Interviewer: The target is a bacterial thiamine-binding protein domain-containing protein: MLAEFSIIPIGVGSSIGDQLAIALKIVDESGMPYKVNPMGTVVEGEWDNIMNLIKQCRDEVMKKGDRVIISITIDDRKGKQNRIEEKVASVEKRIGKILKK

The starting antibody Fv, numbered sequentially along each chain, is: VH: EVQLVQSGAEVKKPGSSVKVSCKASGGSLSKYRISWVRQAPGQGLEWMGAIFPRLKQINYAQKFQGRVTITADESTSTAYMELSSLRSEDTAVYYCARTSGGSHTLAYWGQGTLVTVSS VL: NFMLTQPHSVSESPGKTVTISCTRSSGSIGDNKIQWYQQRPGSAPTTVIYEDNKRPSGVPDRFSGSIDSSSNSASLTISGLKTEDEADYYCQSYDRSKMNFIFGGGTKLTVL

Predicted complex (target, then binder):
């Protein structure tokens, strides 16, 4: 299962970067496959793994603020593992070229 | 300082099961990956699987899939490894080991638990 | 998963330098960080190098780690070899895609 998520703290002004760094450290230390993108972070895992990871990120961010907006998009396919690299590779096969990653 | 204390040595018969415990003192297990690694006499280290309790994440090495069950009790800071359908080649020292943050280093190791499988 | 291959044994005299190799079978050695553990007889392993080249507190600076992309290998180097360095040494990596810990077969270091 793939999930792309973002956590946006509200009312923290210029310290948003510090709170995002806390969340990304948690993602990295989880040991799960991930990729950081400009608009969010993609993670590969099972439902409970991903939801508990996002909850841990939310809990740490909320220690320094009162409000967050969390956006989550999930690609969940029955009987098939969604791998970050395989999704991009499938597109590259169809168009016959290597994409910038 | 985290210390991992494992349950004592066990003697088992072929076909039975063993459950080894690993209790953390001086720290929590919930925010870290706990691995189980065994070592047969005169042999190298063999990773069996791991649990990340906070993430409800459990992974097994393919060799042990179907025979090993790894669990954790966060309220007692204790991890467990159960190996079923024991054979003589399962005779080994079984270690638990905890990662530290920022890396996938097994930074803290238990003292080891000798499991002997004999008729 | 990939495999990590180590020499079965190495030996060297006190005061000299020894290098233990750890070769990755598939994918790049640089894709995942390499750890090194020391294990003395009857004891649990202890970390001597983590994240390719970092030393935990209390590990002497005569222990060093390095990566060689051309041979697709990692190396543990022990300079100023002492008799207490006689032990088994294991390299280890983490396959993030499979979420598995991968150990090398181990190397017995003899100090003559």
């Amino acid at each position: 299962m793939l999930a792309e998520f973002s956590i946006i703290p509200i009312g923290v002004g210029s310290s948003i970067g510090d709170q995002l760094a806390i969340a990304l450290k948690i993602v990295d230390e989880s040991g799960m496959p991930y990729k950081v993108n400009p608009m969010g972070t993609v993670v590969e895992g099972e439902w409970d793994n991903i939801m508990n990871l996002i909850k841990q990120c939310r809990d740490e961010v909320m220690k320094k603020g009162d409000r967050v907006i969390i956006s989550i998009t999930i690609d969940d396919r029955k009987g098939k593992q969604n791998r970050i690299e395989e999704k991009v590779a499938s597109v590259e096969k169809r168009i016959g070229k290597i994409l910038k990653k | 300082e985290v210390q991992l204390v494992q349950s004592g040595a066990e003697v088992k018969k072929p076909g039975s099961s063993v459950k080894v415990s690993c209790k953390a003192s001086g720290g929590s297990l919930s925010k870290y990956r706990i691995s189980w690694v065994r070592q047969a006499p005169g042999q190298g280290l063999e990773w069996m699987g791991a649990i990340f309790p906070r993430l409800k994440q459990i992974n097994y090495a393919q060799k042990f899939q179907g025979r090993v069950t790894i669990t954790a009790d966060e309220s007692t800071s204790t991890a467990y490894m159960e190996l079923s359908s024991l054979r003589s080649e399962d005779t080994a020292v079984y270690y638990c080991a905890r990662t530290s943050g920022g890396s996938h280093t097994l930074a803290y190791w238990g003292q080891g638990t000798l499991v002997t499988v004999s008729s | 998963n990939f495999m990590l291959t180590q020499p079965h044994s190495v030996s060297e005299s006190p005061g000299k330098t020894v290098t233990i190799s750890c070769t990755r079978s598939s994918g790049s050695i640089g894709d995942n960080k390499i750890q090194w553990y020391q294990q003395r007889p009857g004891s649990a392993p202890t970390t001597v190098i983590y994240e390719d080249n970092k030393r935990p507190s209390g590990v002497p600076d005569r222990f060093s780690g390095s990566i060689d992309s051309s041979s697709n290998s990692a190396s543990l180097t022990i300079s100023g070899l002492k008799t207490e360095d006689e032990a088994d040494y294991y390299c280890q990596s983490y396959d993030r895609s499979k979420m598995n810990f991968i150990f090398g077969g181990g190397t017995k270091l003899t100090v003559l």

All structures and binding effects here are predictions from modelled interfaces, not measurements.

Does G to A at VH position 102 strengthen or weaken the complex with the target?

Designer: It is predicted to do neither. In CDR-H3, the glycine backbone hydrogen-bonds to E29 on a target helix, while alanine makes no lasting contact. That bond appears dispensable, and the starting design stays.

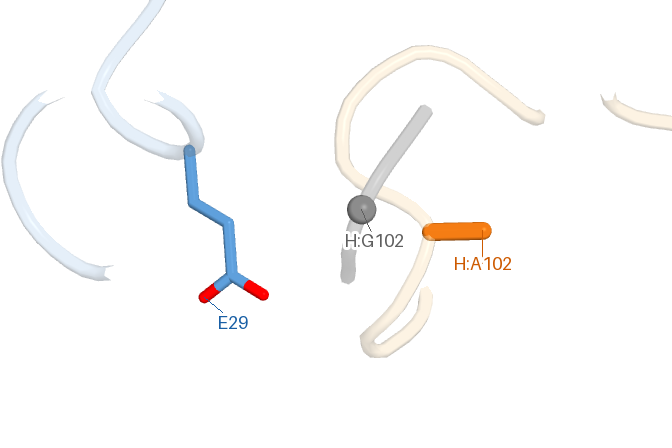
G to A at VH position 102 near target E29, with the old side chain gray, the new one orange and target residues blue. These views use one predicted model apiece and draw its polar contacts as dashes; only those that persist from model to model count as bonds in the text.

Interviewer: True or false: S to Q at VL position 97, with K to W at VL position 98, would favor binding.

Designer: False; predicted binding is about the same. In CDR-L3, serine only grazes target P33 and R83, and lysine puts a positive charge near that arginine. Both replacements rest against R83, but removing the like charge and adding packing seem to achieve little. Neither is kept.

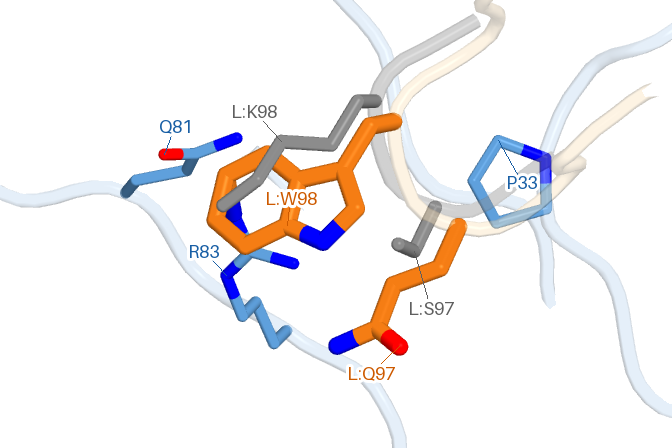
S to Q at VL position 97 and K to W at VL position 98, with target P33, Q81 and R83.

Interviewer: Hypothetically, would F to P at VH position 52 make binding worse or better?

Designer: Far worse, by prediction. This CDR-H2 phenylalanine lies against target S30, and the proline variant cannot be reliably placed on the target. Proline removes the aromatic ring and restricts the backbone, which may distort the loop. Phenylalanine stays.

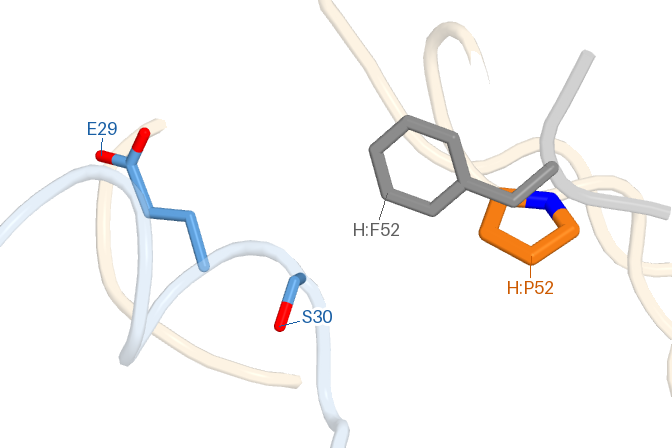
F to P at VH position 52, with target E29 and S30.

Interviewer: Is S to R at VL position 97 expected to increase affinity?

Designer: No, little change is expected. Unlike serine, arginine forms salt bridges with target E44 and E85, though it also lies against the positive R83. Meanwhile, VH R54 gains packing, and VH L55 and K56 lose backbone hydrogen bonds to target N49. Gains and losses may cancel, and the starting design remains the best design so far.

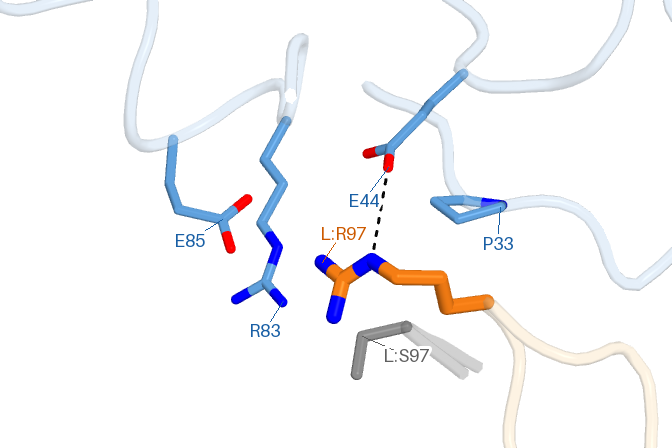
S to R at VL position 97, with target P33, E44, R83 and E85.

Interviewer: Is R to Y at VH position 54, together with S to R at VL position 97, an improvement or a regression?

Designer: A predicted improvement, and both carry forward. VH R54 only skims target N52 and Q56, whereas tyrosine packs against the helical target residues I26 and Q56 and hydrogen-bonds to E60. VL R97 again pairs with target E44 and E85. Since that mutation alone changes little, the tyrosine's ring and hydroxyl probably make the difference, though they may need the arginine alongside.

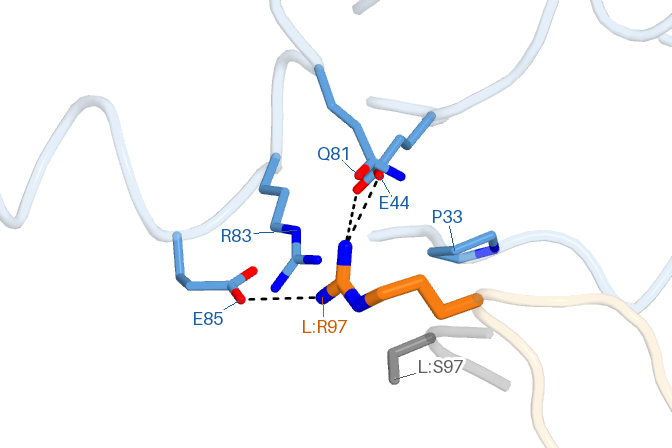
S to R at VL position 97, with target P33, E44, Q81, R83 and E85.

Interviewer: Does M to Y at VL position 99 strengthen or weaken this new complex?

Designer: It weakens it in the prediction, so methionine stays. This CDR-L3 residue rests against M32 in a target loop. Tyrosine touches both M32 and G31, and VH G102 regains its backbone bond to target E29. The contacts don't explain the decline; perhaps flexible methionine fits more comfortably than a rigid ring.

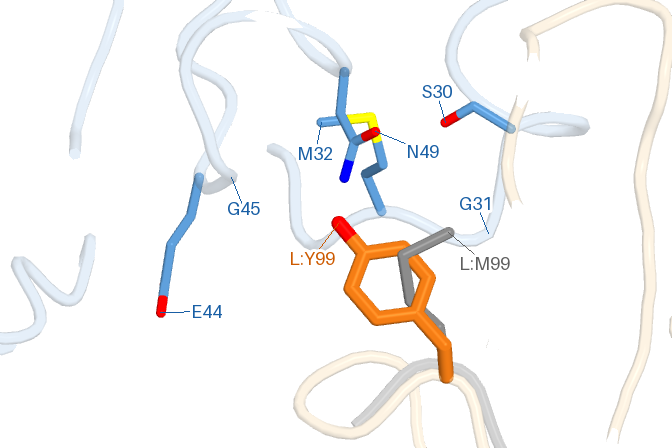
M to Y at VL position 99, with target residues including S30, G31 and M32.

Interviewer: True or false: M to R at VL position 99 would favor binding.

Designer: False; it is predicted to disfavor binding strongly and is dropped. No dependable bound arrangement emerges. Arginine is flexible too, but it would put a charge where methionine meets target M32, a contact that probably calls for a nonpolar partner.

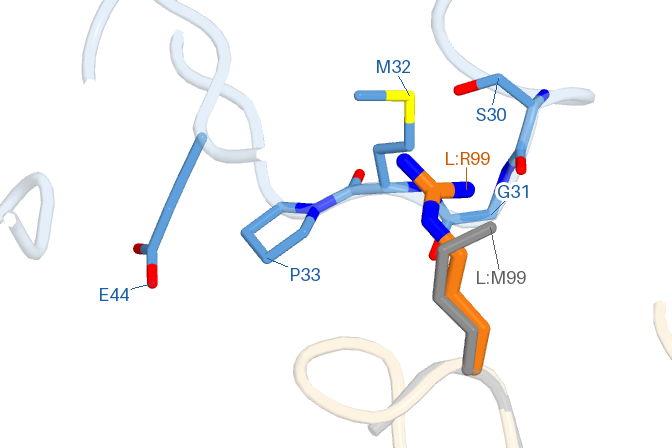
M to R at VL position 99, overlaid on the earlier design's pose near target G31, M32 and P33.

Interviewer: Would Y to V at VH position 54, plus R to Y at VL position 97, make binding worse or better?

Designer: Far worse in the model, which leaves the binder's position uncertain. Valine lacks the reach and hydroxyl that VH Y54 offers target I26, Q56 and E60. Tyrosine cannot reproduce the salt bridges from VL R97 to target E44 and E85. Either loss could be responsible, and neither mutation is kept.

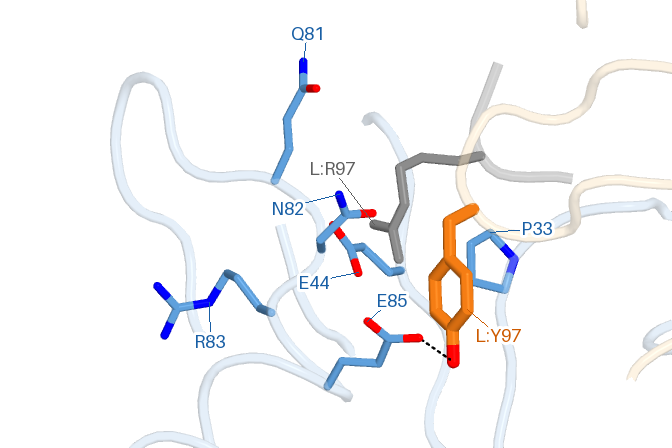
R to Y at VL position 97, with target residues including P33, E44, R83 and E85.

Interviewer: Is Y to N at VH position 54, with M to H at VL position 99, expected to increase affinity?

Designer: No, a large decrease is expected, and the pair is set aside. Without a trustworthy structure, I can only infer why. Asparagine can hydrogen-bond but has no ring to lay against target I26, while histidine is more polar and rigid than the methionine beside target M32. This round cannot separate their effects.

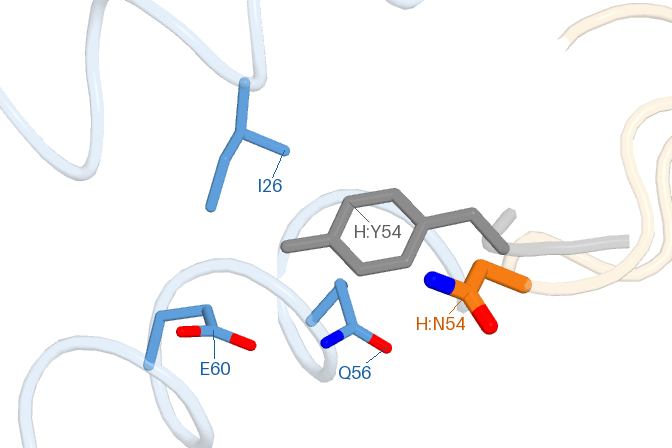
Y to N at VH position 54, overlaid on the earlier design's pose near target I26, Q56 and E60.

Interviewer: Is G to Y at VH position 102, with R to Y at VL position 96, an improvement or a regression?

Designer: A large predicted regression, with no settled binding geometry. In CDR-L3, VL R96 forms a salt bridge with target D28, hydrogen-bonds to the backbones of D28 and M32, and lies along G31 through Y34. Tyrosine is unlikely to replace that network, though a bulky ring at VH position 102, near target D28 and E29, might also hurt. Both are discarded.

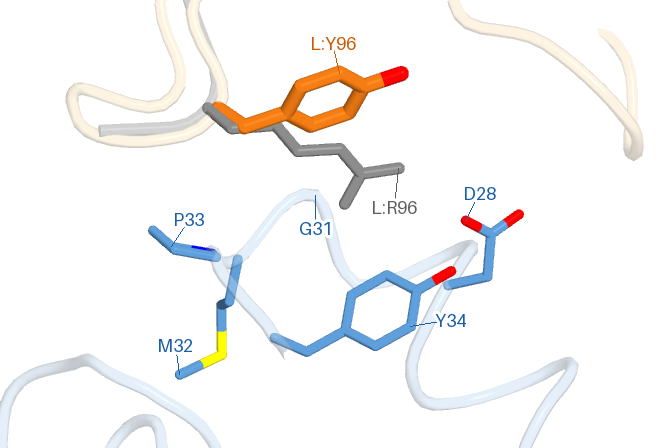
R to Y at VL position 96, overlaid on the earlier design's pose near target D28 and G31 through Y34.

Interviewer: Does R to K at VL position 96 strengthen or weaken the complex?

Designer: It weakens the modelled complex, so arginine stays. Lysine retains only the packing against target P33, losing the salt bridge and backbone bonds, although VL R97 gains some packing nearby. Positive charge alone seems insufficient: arginine's flat guanidinium group can donate hydrogen bonds across a wider span.

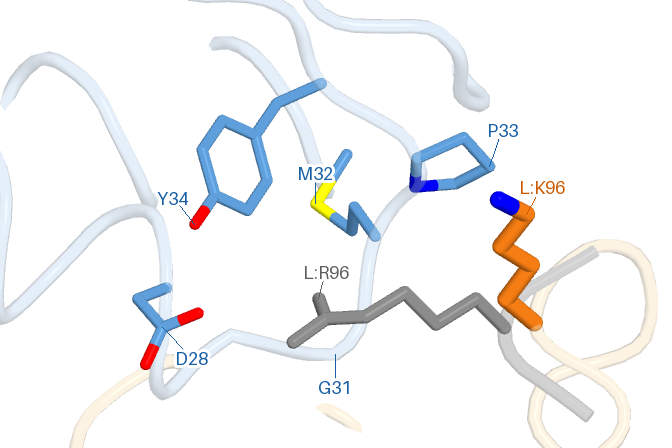
R to K at VL position 96, with target D28 and G31 through Y34.

Interviewer: True or false: G to D at VH position 101 would favor binding.

Designer: True, according to the prediction, and it joins the best design so far. This CDR-H3 glycine hardly reaches target E29. Aspartate forms a salt bridge with K25 on the target helix, and the VH G102 backbone bonds to target E29 again. The new charge pair apparently outweighs any repulsion from the negative E29.

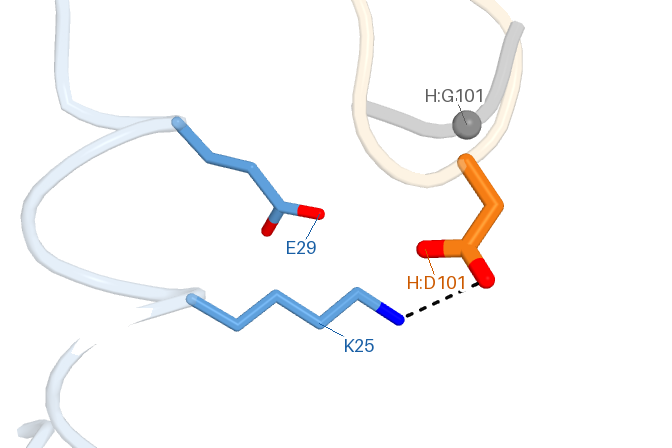
G to D at VH position 101, with target K25 and E29.

Interviewer: Hypothetically, would L to I at VH position 55 make binding worse or better?

Designer: Worse, as computed, so leucine stays. It nestles against target S30, L53 and Q56. Isoleucine trades Q56 for M32, N52 and a backbone bond to N49. However, VH Y54 loses target I26 and E60, and VH R33 loses its bond to the target E29 backbone. Branching closer to the backbone may shift CDR-H2 at its neighbors' expense.

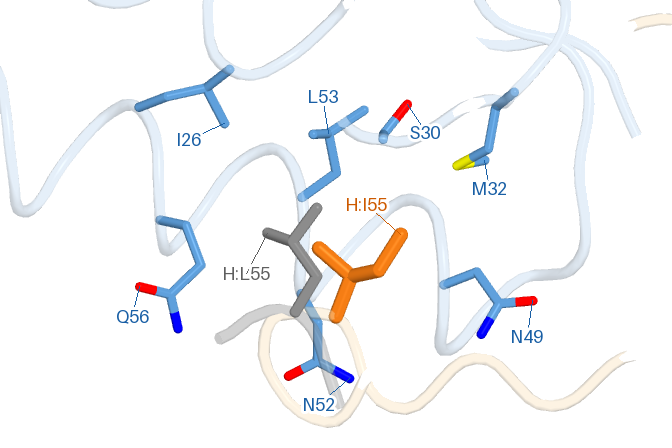
L to I at VH position 55, with target residues including S30, M32, N49, N52, L53 and Q56.

Interviewer: Is Y to N at VL position 94, with R to L at VL position 96, expected to increase affinity?

Designer: No, a large decrease is expected, and both are dropped. The variant has no reliable placement on the target. VL Y94 rests on target G31 and hydrogen-bonds to its backbone, which asparagine may be too short to reach. Leucine cannot supply the salt bridge or hydrogen bonds of VL R96. Either mutation, or both, could be the cause.

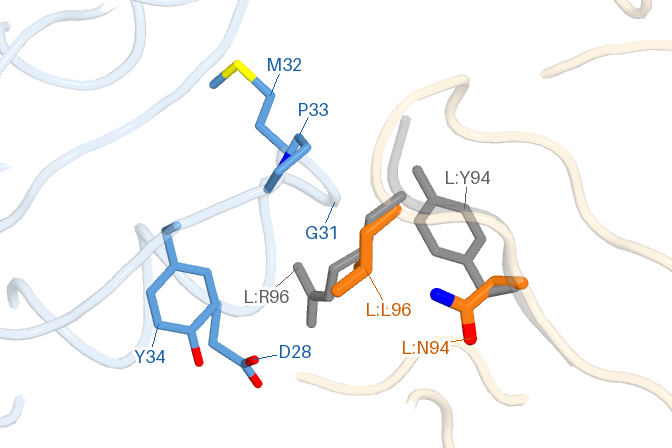
Y to N at VL position 94 and R to L at VL position 96, overlaid on the earlier design's pose near target D28 and G31 through Y34.

Interviewer: Is Q to T at VH position 57 an improvement or a regression?

Designer: A large predicted regression, so glutamine stays. From CDR-H2 it hydrogen-bonds to the target S30 backbone, whereas threonine merely brushes target N49. Despite new contacts elsewhere, VH R33 loses its bonds to the target E29 and S30 backbones, and VH Y54 leaves target I26. Glutamine's reach may hold this whole patch in place.

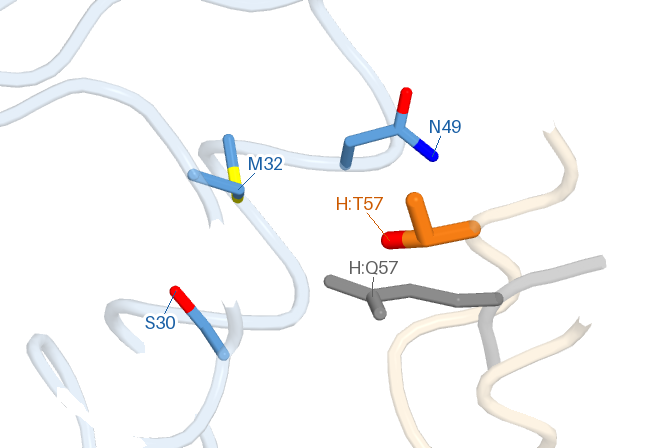
Q to T at VH position 57, with target S30, M32 and N49.

Interviewer: Does H to T at VH position 104 strengthen or weaken the complex?

Designer: Neither, by prediction, and it is not kept. This CDR-H3 histidine only grazes target D28, E29 and G31, and threonine makes no consistent contact, so there is probably little to lose.

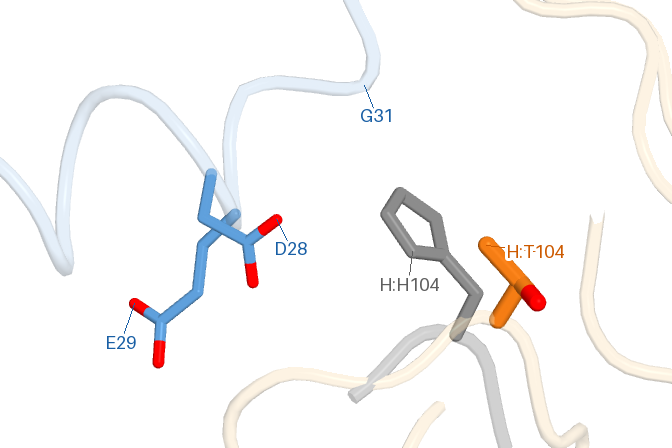
H to T at VH position 104, with target D28, E29 and G31.

Interviewer: True or false: H to F at VH position 104 would favor binding.

Designer: True; predicted binding improves, and the mutation is kept. Phenylalanine packs against target E29 and G31, which histidine hardly meets, though VH L55 loses contact with target L53. A larger, nonpolar ring probably covers the end of the target helix better than histidine or threonine can.

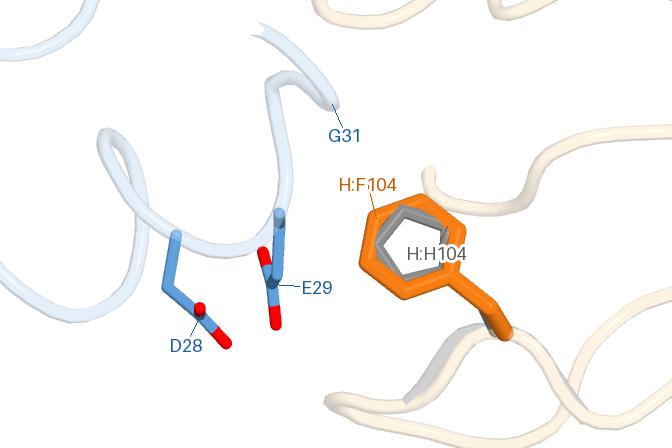
H to F at VH position 104, with target D28, E29 and G31.

Interviewer: Which design is best overall?

Designer: The one carrying R to Y at VH position 54, G to D at VH position 101, H to F at VH position 104 and S to R at VL position 97. Its interface is confidently modelled, and its predicted binding is far better than the starting design's. Its sequence is: VH: EVQLVQSGAEVKKPGSSVKVSCKASGGSLSKYRISWVRQAPGQGLEWMGAIFPYLKQINYAQKFQGRVTITADESTSTAYMELSSLRSEDTAVYYCARTSDGSFTLAYWGQGTLVTVSS VL: NFMLTQPHSVSESPGKTVTISCTRSSGSIGDNKIQWYQQRPGSAPTTVIYEDNKRPSGVPDRFSGSIDSSSNSASLTISGLKTEDEADYYCQSYDRRKMNFIFGGGTKLTVL

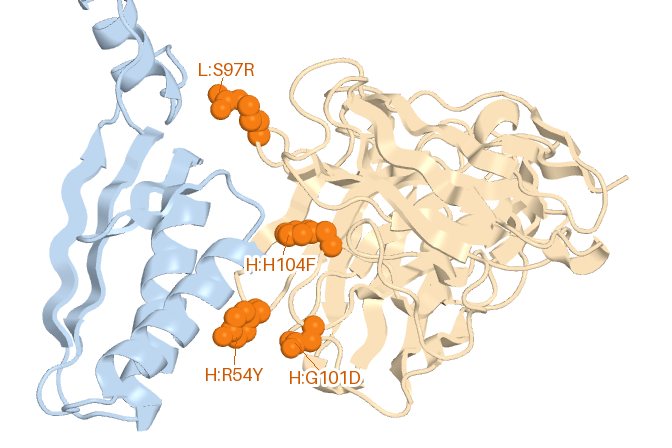
The whole final complex, with the target pale blue, the binder pale orange and side chains that differ from the start as orange spheres.

Interviewer: What does this target want from a binder?

Designer: The predictions favor gripping the helix end and loop from target D28 to Y34. That means arginine at VL position 96 for the salt bridge and backbone bonds, with VL Y94, VH R33 and VH Q57 also hydrogen-bonding to the target backbone. Around them, the models prefer nonpolar packing from VH L55, VH F104 and VL M99, and a tyrosine at VH position 54 spanning target I26, Q56 and E60. VH D101 pairs with target K25 and VL R97 with target E44, though that arginine shows no predicted benefit alone.

The predictions argue against proline at VH position 52, isoleucine at VH position 55, threonine at VH position 57, and tyrosine or arginine at VL position 99. At VL position 96, even lysine is best avoided, since the shape of the charged group seems to matter along with its charge.